Designing a minibinder against a UPF0102 protein

How can a small helical protein grip a surface that mixes greasy and polar chemistry? This site on the UPF0102 protein E4695_05495, from Alcaligenaceae, offers a loop bearing proline and phenylalanine, beside a helix where leucine and another phenylalanine lie among serines, a glutamine and an arginine. A partner must cover the hydrophobic groups while accommodating their polar neighbours.

Target sequence: MSQPFTPAALARLAQRRALQRRTRGGNTQPKHLRQSPTQRIGQRYEDRAAQYLQEQGLCILTRNATSPFGEIDLIATDQHTLVFVEVRYRHHAYFDGAAASVNRSKQQRIRLSASFLLSHLCQQHFGGKLPPCRFDVVAFTDAELLWIPDAFT

Starting binder, 85 residues: SNSYNLSKNTVIEMLDFLEKKLDNGEMSQKEVAEVIKEREPKMSNFSEKTKEKVKELIKALEEGKAEKVKEVLKELKEELEKENQ

Predicted complex (target, then binder):
Amino acid sequence: MSQPFTPAALARLAQRRALQRRTRGGNTQPKHLRQSPTQRIGQRYEDRAAQYLQEQGLCILTRNATSPFGEIDLIATDQHTLVFVEVRYRHHAYFDGAAASVNRSKQQRIRLSASFLLSHLCQQHFGGKLPPCRFDVVAFTDAELLWIPDAFT
Amino acid sequence: SNSYNLSKNTVIEMLDFLEKKLDNGEMSQKEVAEVIKEREPKMSNFSEKTKEKVKELIKALEEGKAEKVKEVLKELKEELEKENQ
Repeated sequence: MSQPFTPAALARLAQRRALQRRTRGGNTQPKHLRQSPTQRIGQRYEDRAAQYLQEQGLCILTRNATSPFGEIDLIATDQHTLVFVEVRYRHHAYFDGAAASVNRSKQQRIRLSASFLLSHLCQQHFGGKLPPCRFDVVAFTDAELLWIPDAFT
Repeated sequence: SNSYNLSKNTVIEMLDFLEKKLDNGEMSQKEVAEVIKEREPKMSNFSEKTKEKVKELIKALEEGKAEKVKEVLKELKEELEKENQ
């Protein structure tokens, strides 16, 4: 079942899901030394996303995975599916549109990074077999969380 | 921001990977050129000869000269193997 990706539809979905299930507010676990205010804000949203996805039944495999093409915020499994997660934080979500509006350059960097890491992930976690893969977005707008499975290909 | 200069082995892996995407039709030559250009600042530690080959590769990709691209890719990997990092 596909999800609507228009800004208005995403805002309504975020509102409903935030009211219906709020997993963890606030300060999560102790982390290593924080650096700049911007880095601390991003780390908090990534931590909240990881916790939320775990509560939805996903298993987090790796955080901040690096490649020559950039980083992937979270890598997880959803049963047998390998999931690459981009975590976004925006105050003006309707100017950016839906989570599918992750700009093309960023989407390409995520695809290239995932493709680069794939053989290693398969060896480490799937016995060398290629699993189904997908790209998810977890977007934070104001105080709301929106999880968009299969946000882009 | 900090010193993420790419090692020669990482660049070779990147180039091999991009070449496969190009050969499979999954990326255009212009798309590959853009990816390499974005990473060019992270290659500043390489020799001038290697950096000139990177520019030559980018130009060939932007001009759509497929046989030149393959030739320059081979030459660039040879130069990278001479690097001591």

Every structure and every effect on binding here is a computer prediction, not a measurement.

At the start, the binder's first helix lays T10, M14 and L18 against the target's P68–F69 loop. Binder F17 touches target F69, S115 and F116, with E13 against F116 and K21 hydrogen-bonded to S115. Binder M27, in a loop, meets target L112, while the second helix brings V35 and R39 to target F69. Each mutant is made from the current lead, initially this design, and all mutations are in the binder.

How would you describe the impact of L18Y, V35W and E38R on binding? Result: negative, most likely, and the mutant is dropped. L18 and V35 both touch target F69, and E38 grazes target S105 and R109. The mutant cannot be placed reliably. Large rings may crowd F69, and arginine may repel R109, but the effects cannot be separated.

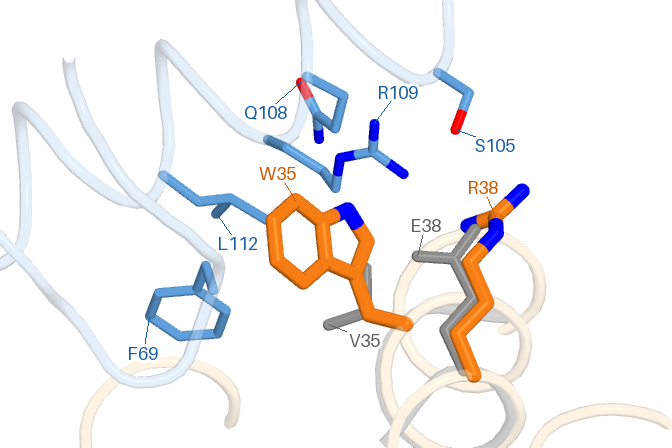
V35W and E38R overlaid on the earlier pose near target F69, R109 and L112, with old side chains gray, new ones orange and target residues blue. Dashes in these pictures mark polar contacts in a single prediction; some don't hold up in repeat predictions, and the text doesn't count them.

Would S3G leave the binder holding the target any differently from the current lead? Result: no, predicted binding is essentially unchanged, and the lead stays. The pose shifts, but neither serine nor glycine at this loop position keeps steady contact with the target.

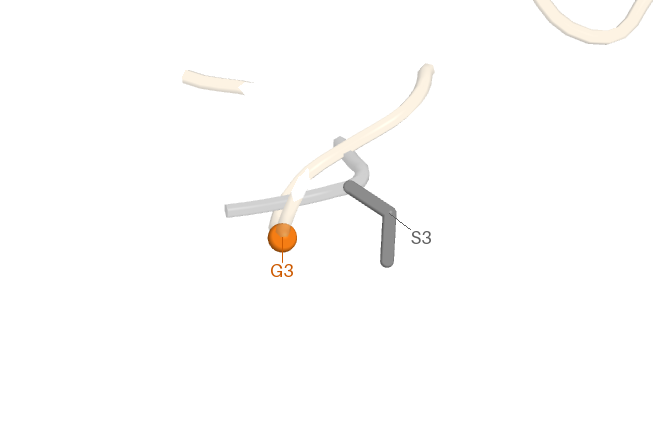
S3G, with no target residue near enough to draw.

Is the E13K mutant predicted to bind more strongly? Result: no, more weakly, so E13 stays. Glutamate lies against target F116, whereas the lysine mutant has no dependable pose. Charge reversal may be responsible, though that contact does not show why.

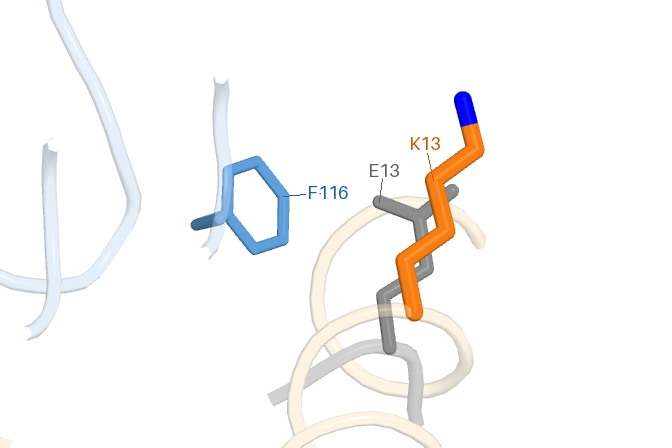
E13K beside target F116.

What is the impact of M14K, E38Q and R39K? Result: probably negative, and they are discarded. M14 covers target P68 and F69, R39 hydrogen-bonds to their backbone, and E38 brushes target R109. The mutant's placement is uncertain. Putting a charge on the hydrophobic loop could be costly, as could losing arginine's hydrogen bonds.

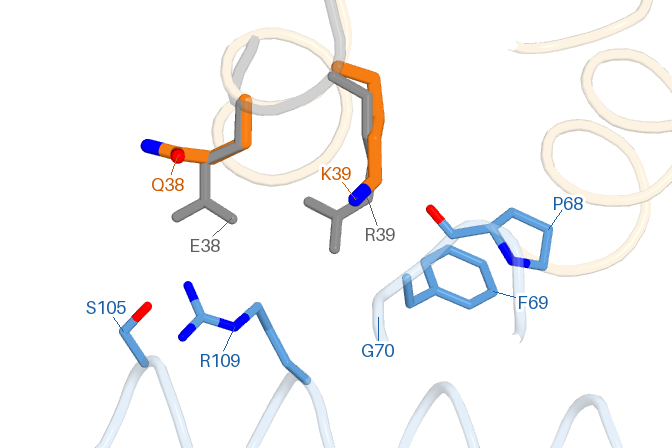
R39K and E38Q overlaid on the earlier pose near target P68, F69 and R109.

Would F17Q alter binding? Result: yes, it is predicted to weaken it, and F17 remains. The ring sits against target F69, S115 and F116, and with glutamine no trustworthy pose emerges. A polar amide is presumably a poor replacement between aromatic neighbours.

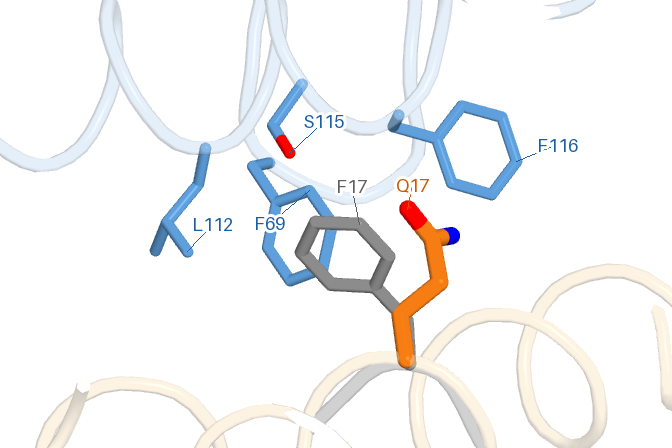
F17Q overlaid on the earlier pose among target F69, L112, S115 and F116.

Is the mutant with E13D, L18S and E38D predicted to bind more strongly? Result: no, it appears comparable and is not adopted. D13 still meets target F116, S18 only skims the F69 that leucine covered, and D38 forms a salt bridge with target R109. Binder R39 loses its hydrogen bond to the F69 backbone. Gains and losses may cancel.

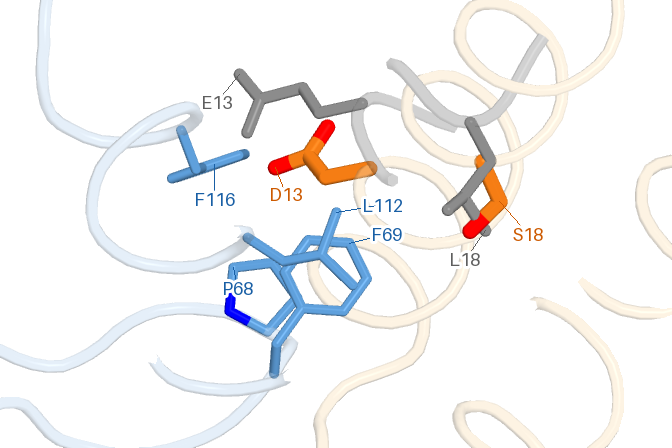
E13D and L18S near target P68, F69, L112 and F116.

How would you describe the impact of T10M? Result: strongly positive, by prediction, and this becomes the current lead. Threonine touches target P68, while methionine reaches S67 as well. The pose shifts and binder L6 comes against P68, although R39 loses its bond to the F69 backbone. The longer, flexible side chain may help seat this end of the helix.

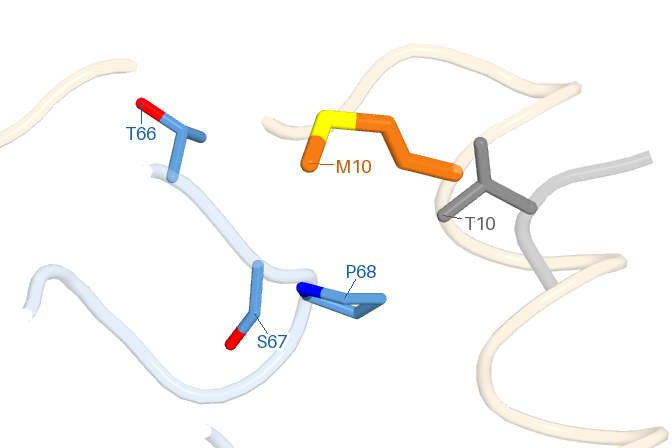
T10M beside target T66, S67 and P68.

Would K21N, E38N and R39F change how the new lead binds? Result: yes, binding is expected to be much weaker, so they are dropped. In this lead, K21 hydrogen-bonds to target S115, R39 to the P68 backbone and E38 to S105, with E38 also forming a salt bridge to R109. All these polar links are put at risk together, and the mutant cannot be positioned with confidence.

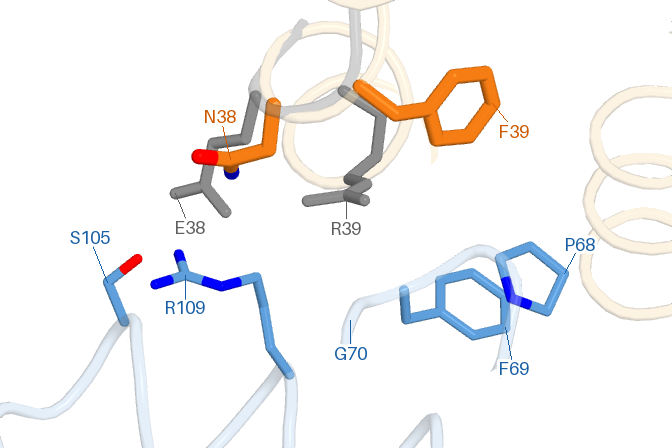
E38N and R39F overlaid on the earlier pose near target P68, F69, S105 and R109.

Is the mutant with F17M, K21H and R39W predicted to bind more strongly? Result: no, far more weakly, and the lead stands. It gives up the ring between target F69 and F116 and replaces the donors to target S115 and the P68 backbone. With no reliable pose, no single mutation can be blamed.

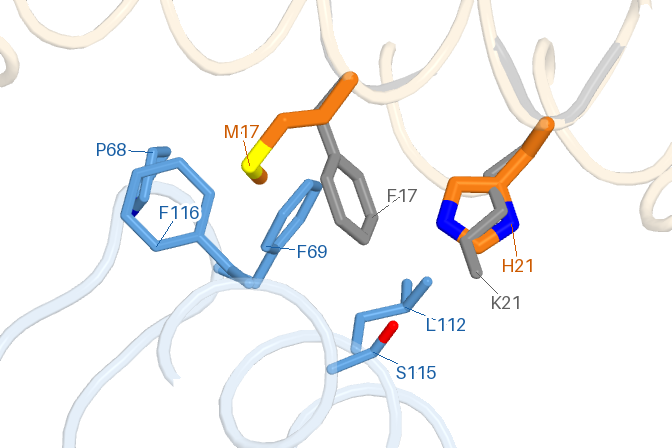
F17M and K21H overlaid on the earlier pose near target F69, S115 and F116.

What impact do N2K, M10W and M14L have? Result: most likely a very negative one, and none is kept. N2 has no lasting target contact, but the methionines cover target S67, P68 and F69. The mutant's pose is unresolved; perhaps bulky or branched side chains follow this loop less well.

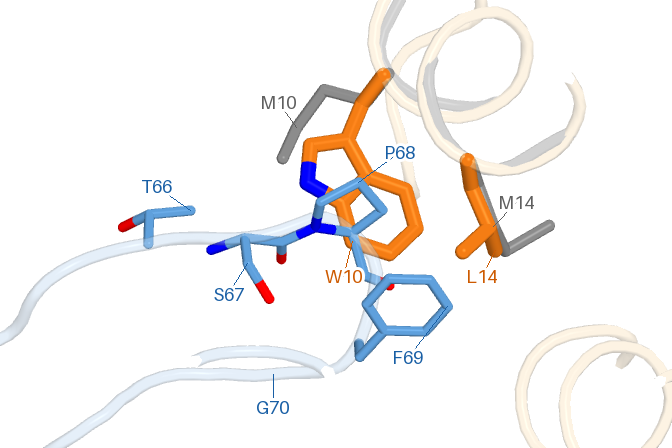
M10W and M14L overlaid on the earlier pose near target S67, P68 and F69.

Would I36L, E38D and E40Q make the binder behave differently? Result: yes, it is predicted to bind more strongly, and all three join the current lead. Positions 36 and 40, on the second helix, make no steady target contact before or after. D38 keeps the salt bridge to target R109 but lacks glutamate's hydrogen bond to S105. These contacts do not explain the gain, and no mutation can claim it alone.

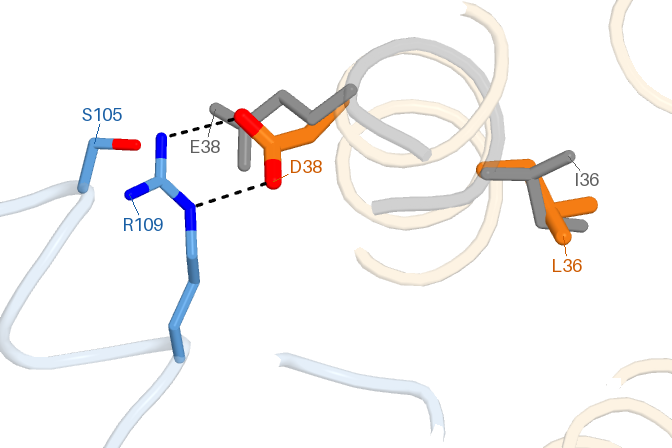
E38D and I36L, with target S105 and R109.

Is the D38Y mutant predicted to bind more strongly? Result: no, much more weakly, so D38 stays. Tyrosine rests against target R109 in place of the salt bridge. The pose shifts, with binder F17 gaining target L112 and M10 losing S67. Mere contact with R109 seems a poor substitute for an opposite charge.

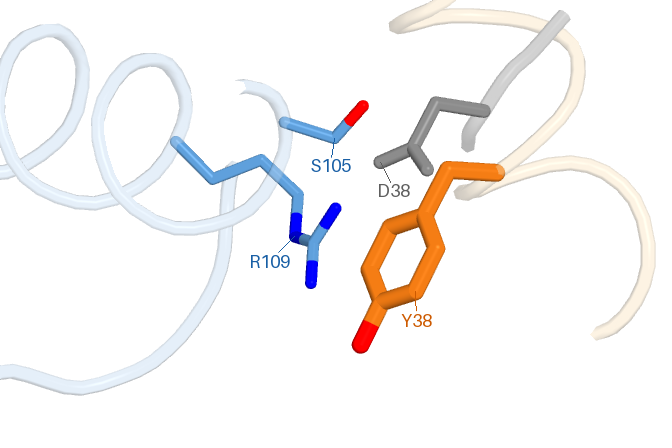
D38Y beside target S105 and R109.

How would you describe the impact of M10Q? Result: negligible, most likely, and methionine is retained. Glutamine only grazes target S67 and P68, which methionine covers. Since both are long and unbranched, shape may matter more here than hydrophobicity.

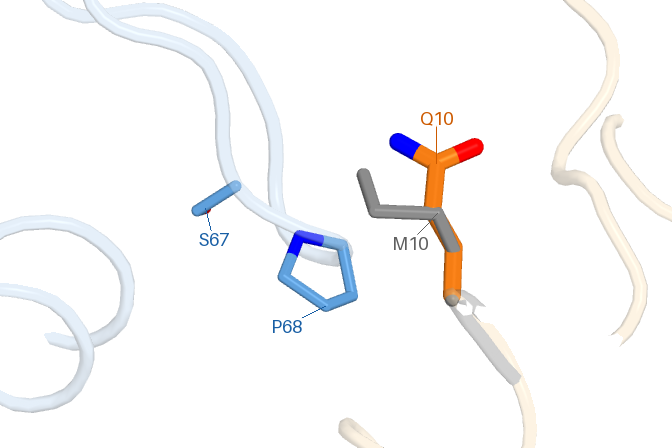
M10Q near target S67 and P68, with the old binder overlaid on the new pose.

Would M10W, M14Q and M27Q alter binding? Result: yes, the prediction is far weaker binding, and they are discarded. These methionines cover the target's loop and L112, and without them no credible pose appears. Added bulk at 10 or polarity at 14 and 27 could be the cause.

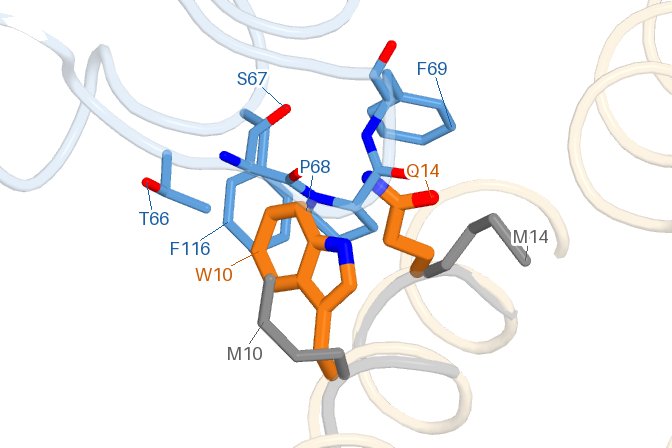
M10W and M14Q overlaid on the earlier pose near target S67, P68 and F69.

Is the R39F mutant predicted to bind more strongly? Result: no, far more weakly, so R39 remains. In this lead, arginine hydrogen-bonds to the backbone of target P68 and F69, despite lying near the positive R109. Phenylalanine touches F69 and R109 but cannot make those bonds, and binder L6, M10 and E13 lose contact with target P68, S67 and F116, respectively. The backbone bonds seem worth more than relief from repulsion.

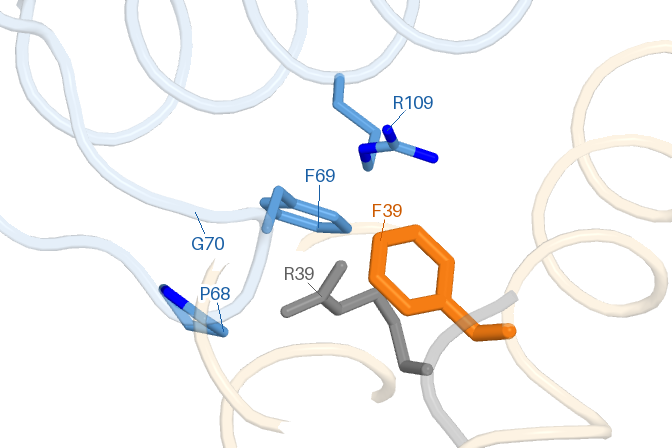
R39F near target P68, F69 and R109.

What is the impact of F17I? Result: probably negative, and F17 is kept. Isoleucine still touches target F69 and F116 but misses S115, and binder K21 loses its hydrogen bond there. New contacts from binder L18 and K21 to target L112, and from M27 to Q108, apparently do not compensate. The ring's size and flatness seem to matter.

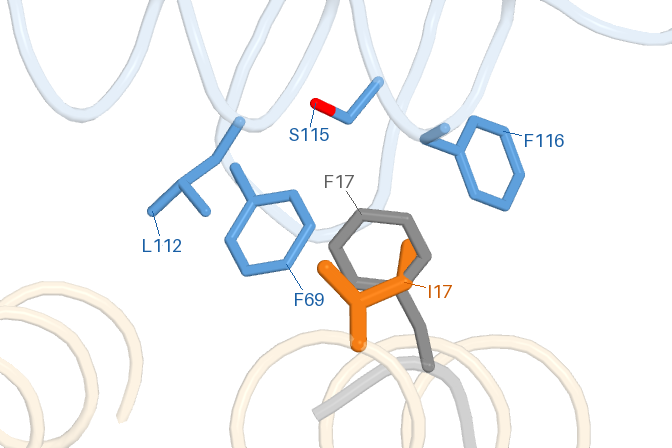
F17I among target F69, L112, S115 and F116.

Would F17Q, made in the current lead, change binding? Result: yes, it is predicted to weaken it greatly, and is again dropped. With the ring gone from target F69, S115 and F116, the pose is once more unreliable, suggesting that this lead also depends on it.

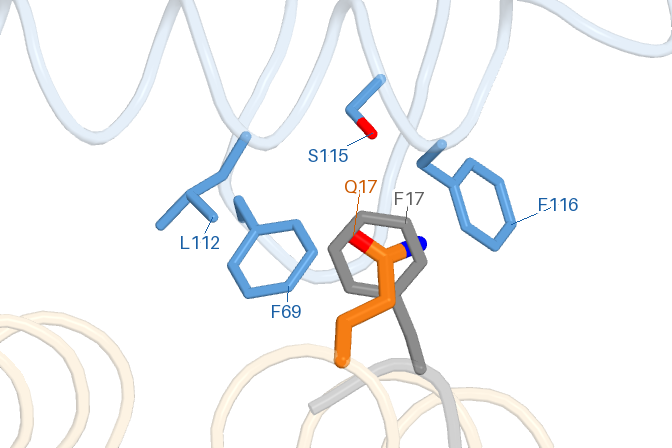
F17Q overlaid on the earlier pose near target F69, S115 and F116.

Is the mutant with K21V, D38N and R39E predicted to bind more strongly? Result: no, much more weakly, and the lead stands. The binder adopts a different pose. V21 skims target L112 instead of bonding to S115, N38 loses R109, and E39 touches P68 without arginine's backbone bonds. Their joint loss may leave little to orient the helices.

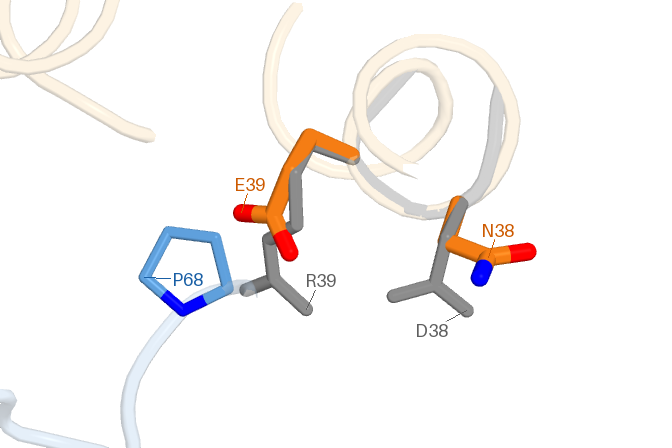
R39E and D38N near target P68, with the old binder overlaid on the new pose.

How would you describe the impact of E13F? Result: strongly negative, most likely, so E13 stays. Phenylalanine touches target F116 as glutamate does, the pose shifts, and binder D38 gains a hydrogen bond to target S105. The contacts do not explain the loss, although both this and E13K remove a negative charge.

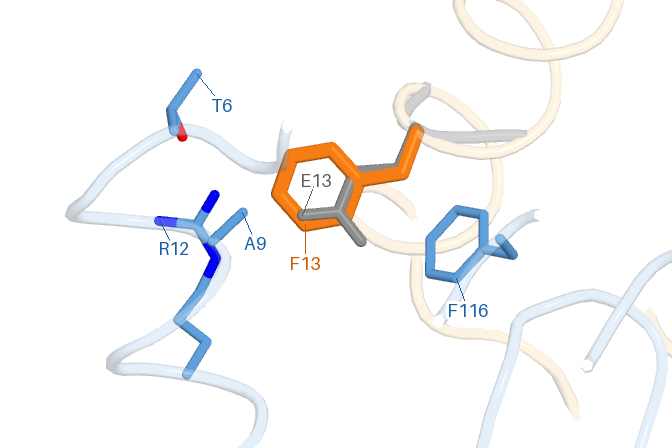
E13F near target T6, A9, R12 and F116, with the old binder overlaid on the new pose.

The best design overall carries T10M, I36L, E38D and E40Q. It is predicted to bind far better than the start, with a confidently modelled interface that also includes binder Y4 against target E71.

Final binder: SNSYNLSKNMVIEMLDFLEKKLDNGEMSQKEVAEVLKDRQPKMSNFSEKTKEKVKELIKALEEGKAEKVKEVLKELKEELEKENQ

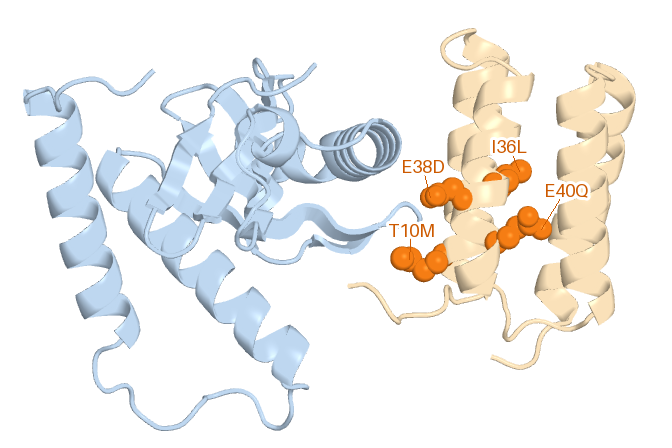
The final complex, with the target pale blue, the binder pale orange and the changed side chains as orange spheres.

So what does this target want? The predictions favor hydrophobic cover around its P68, F69, L112 and F116, above all from phenylalanine at binder position 17. Binder M14, L18, M27 and V35 complete that cover, though none is tested alone. Position 10 does best with a long, unbranched side chain, methionine or glutamine, beside target S67 and P68.

Around this core, the predictions favor arginine at 39 for the loop backbone, an acid at 38 for target R109 and an acid at 13. Lysine at 21 supplies a hydrogen bond to target S115, though its worth is not isolated. They disfavor glutamine or isoleucine at 17, lysine at 13, and aromatic rings at 13, 38 or 39, even where the ring touches the target.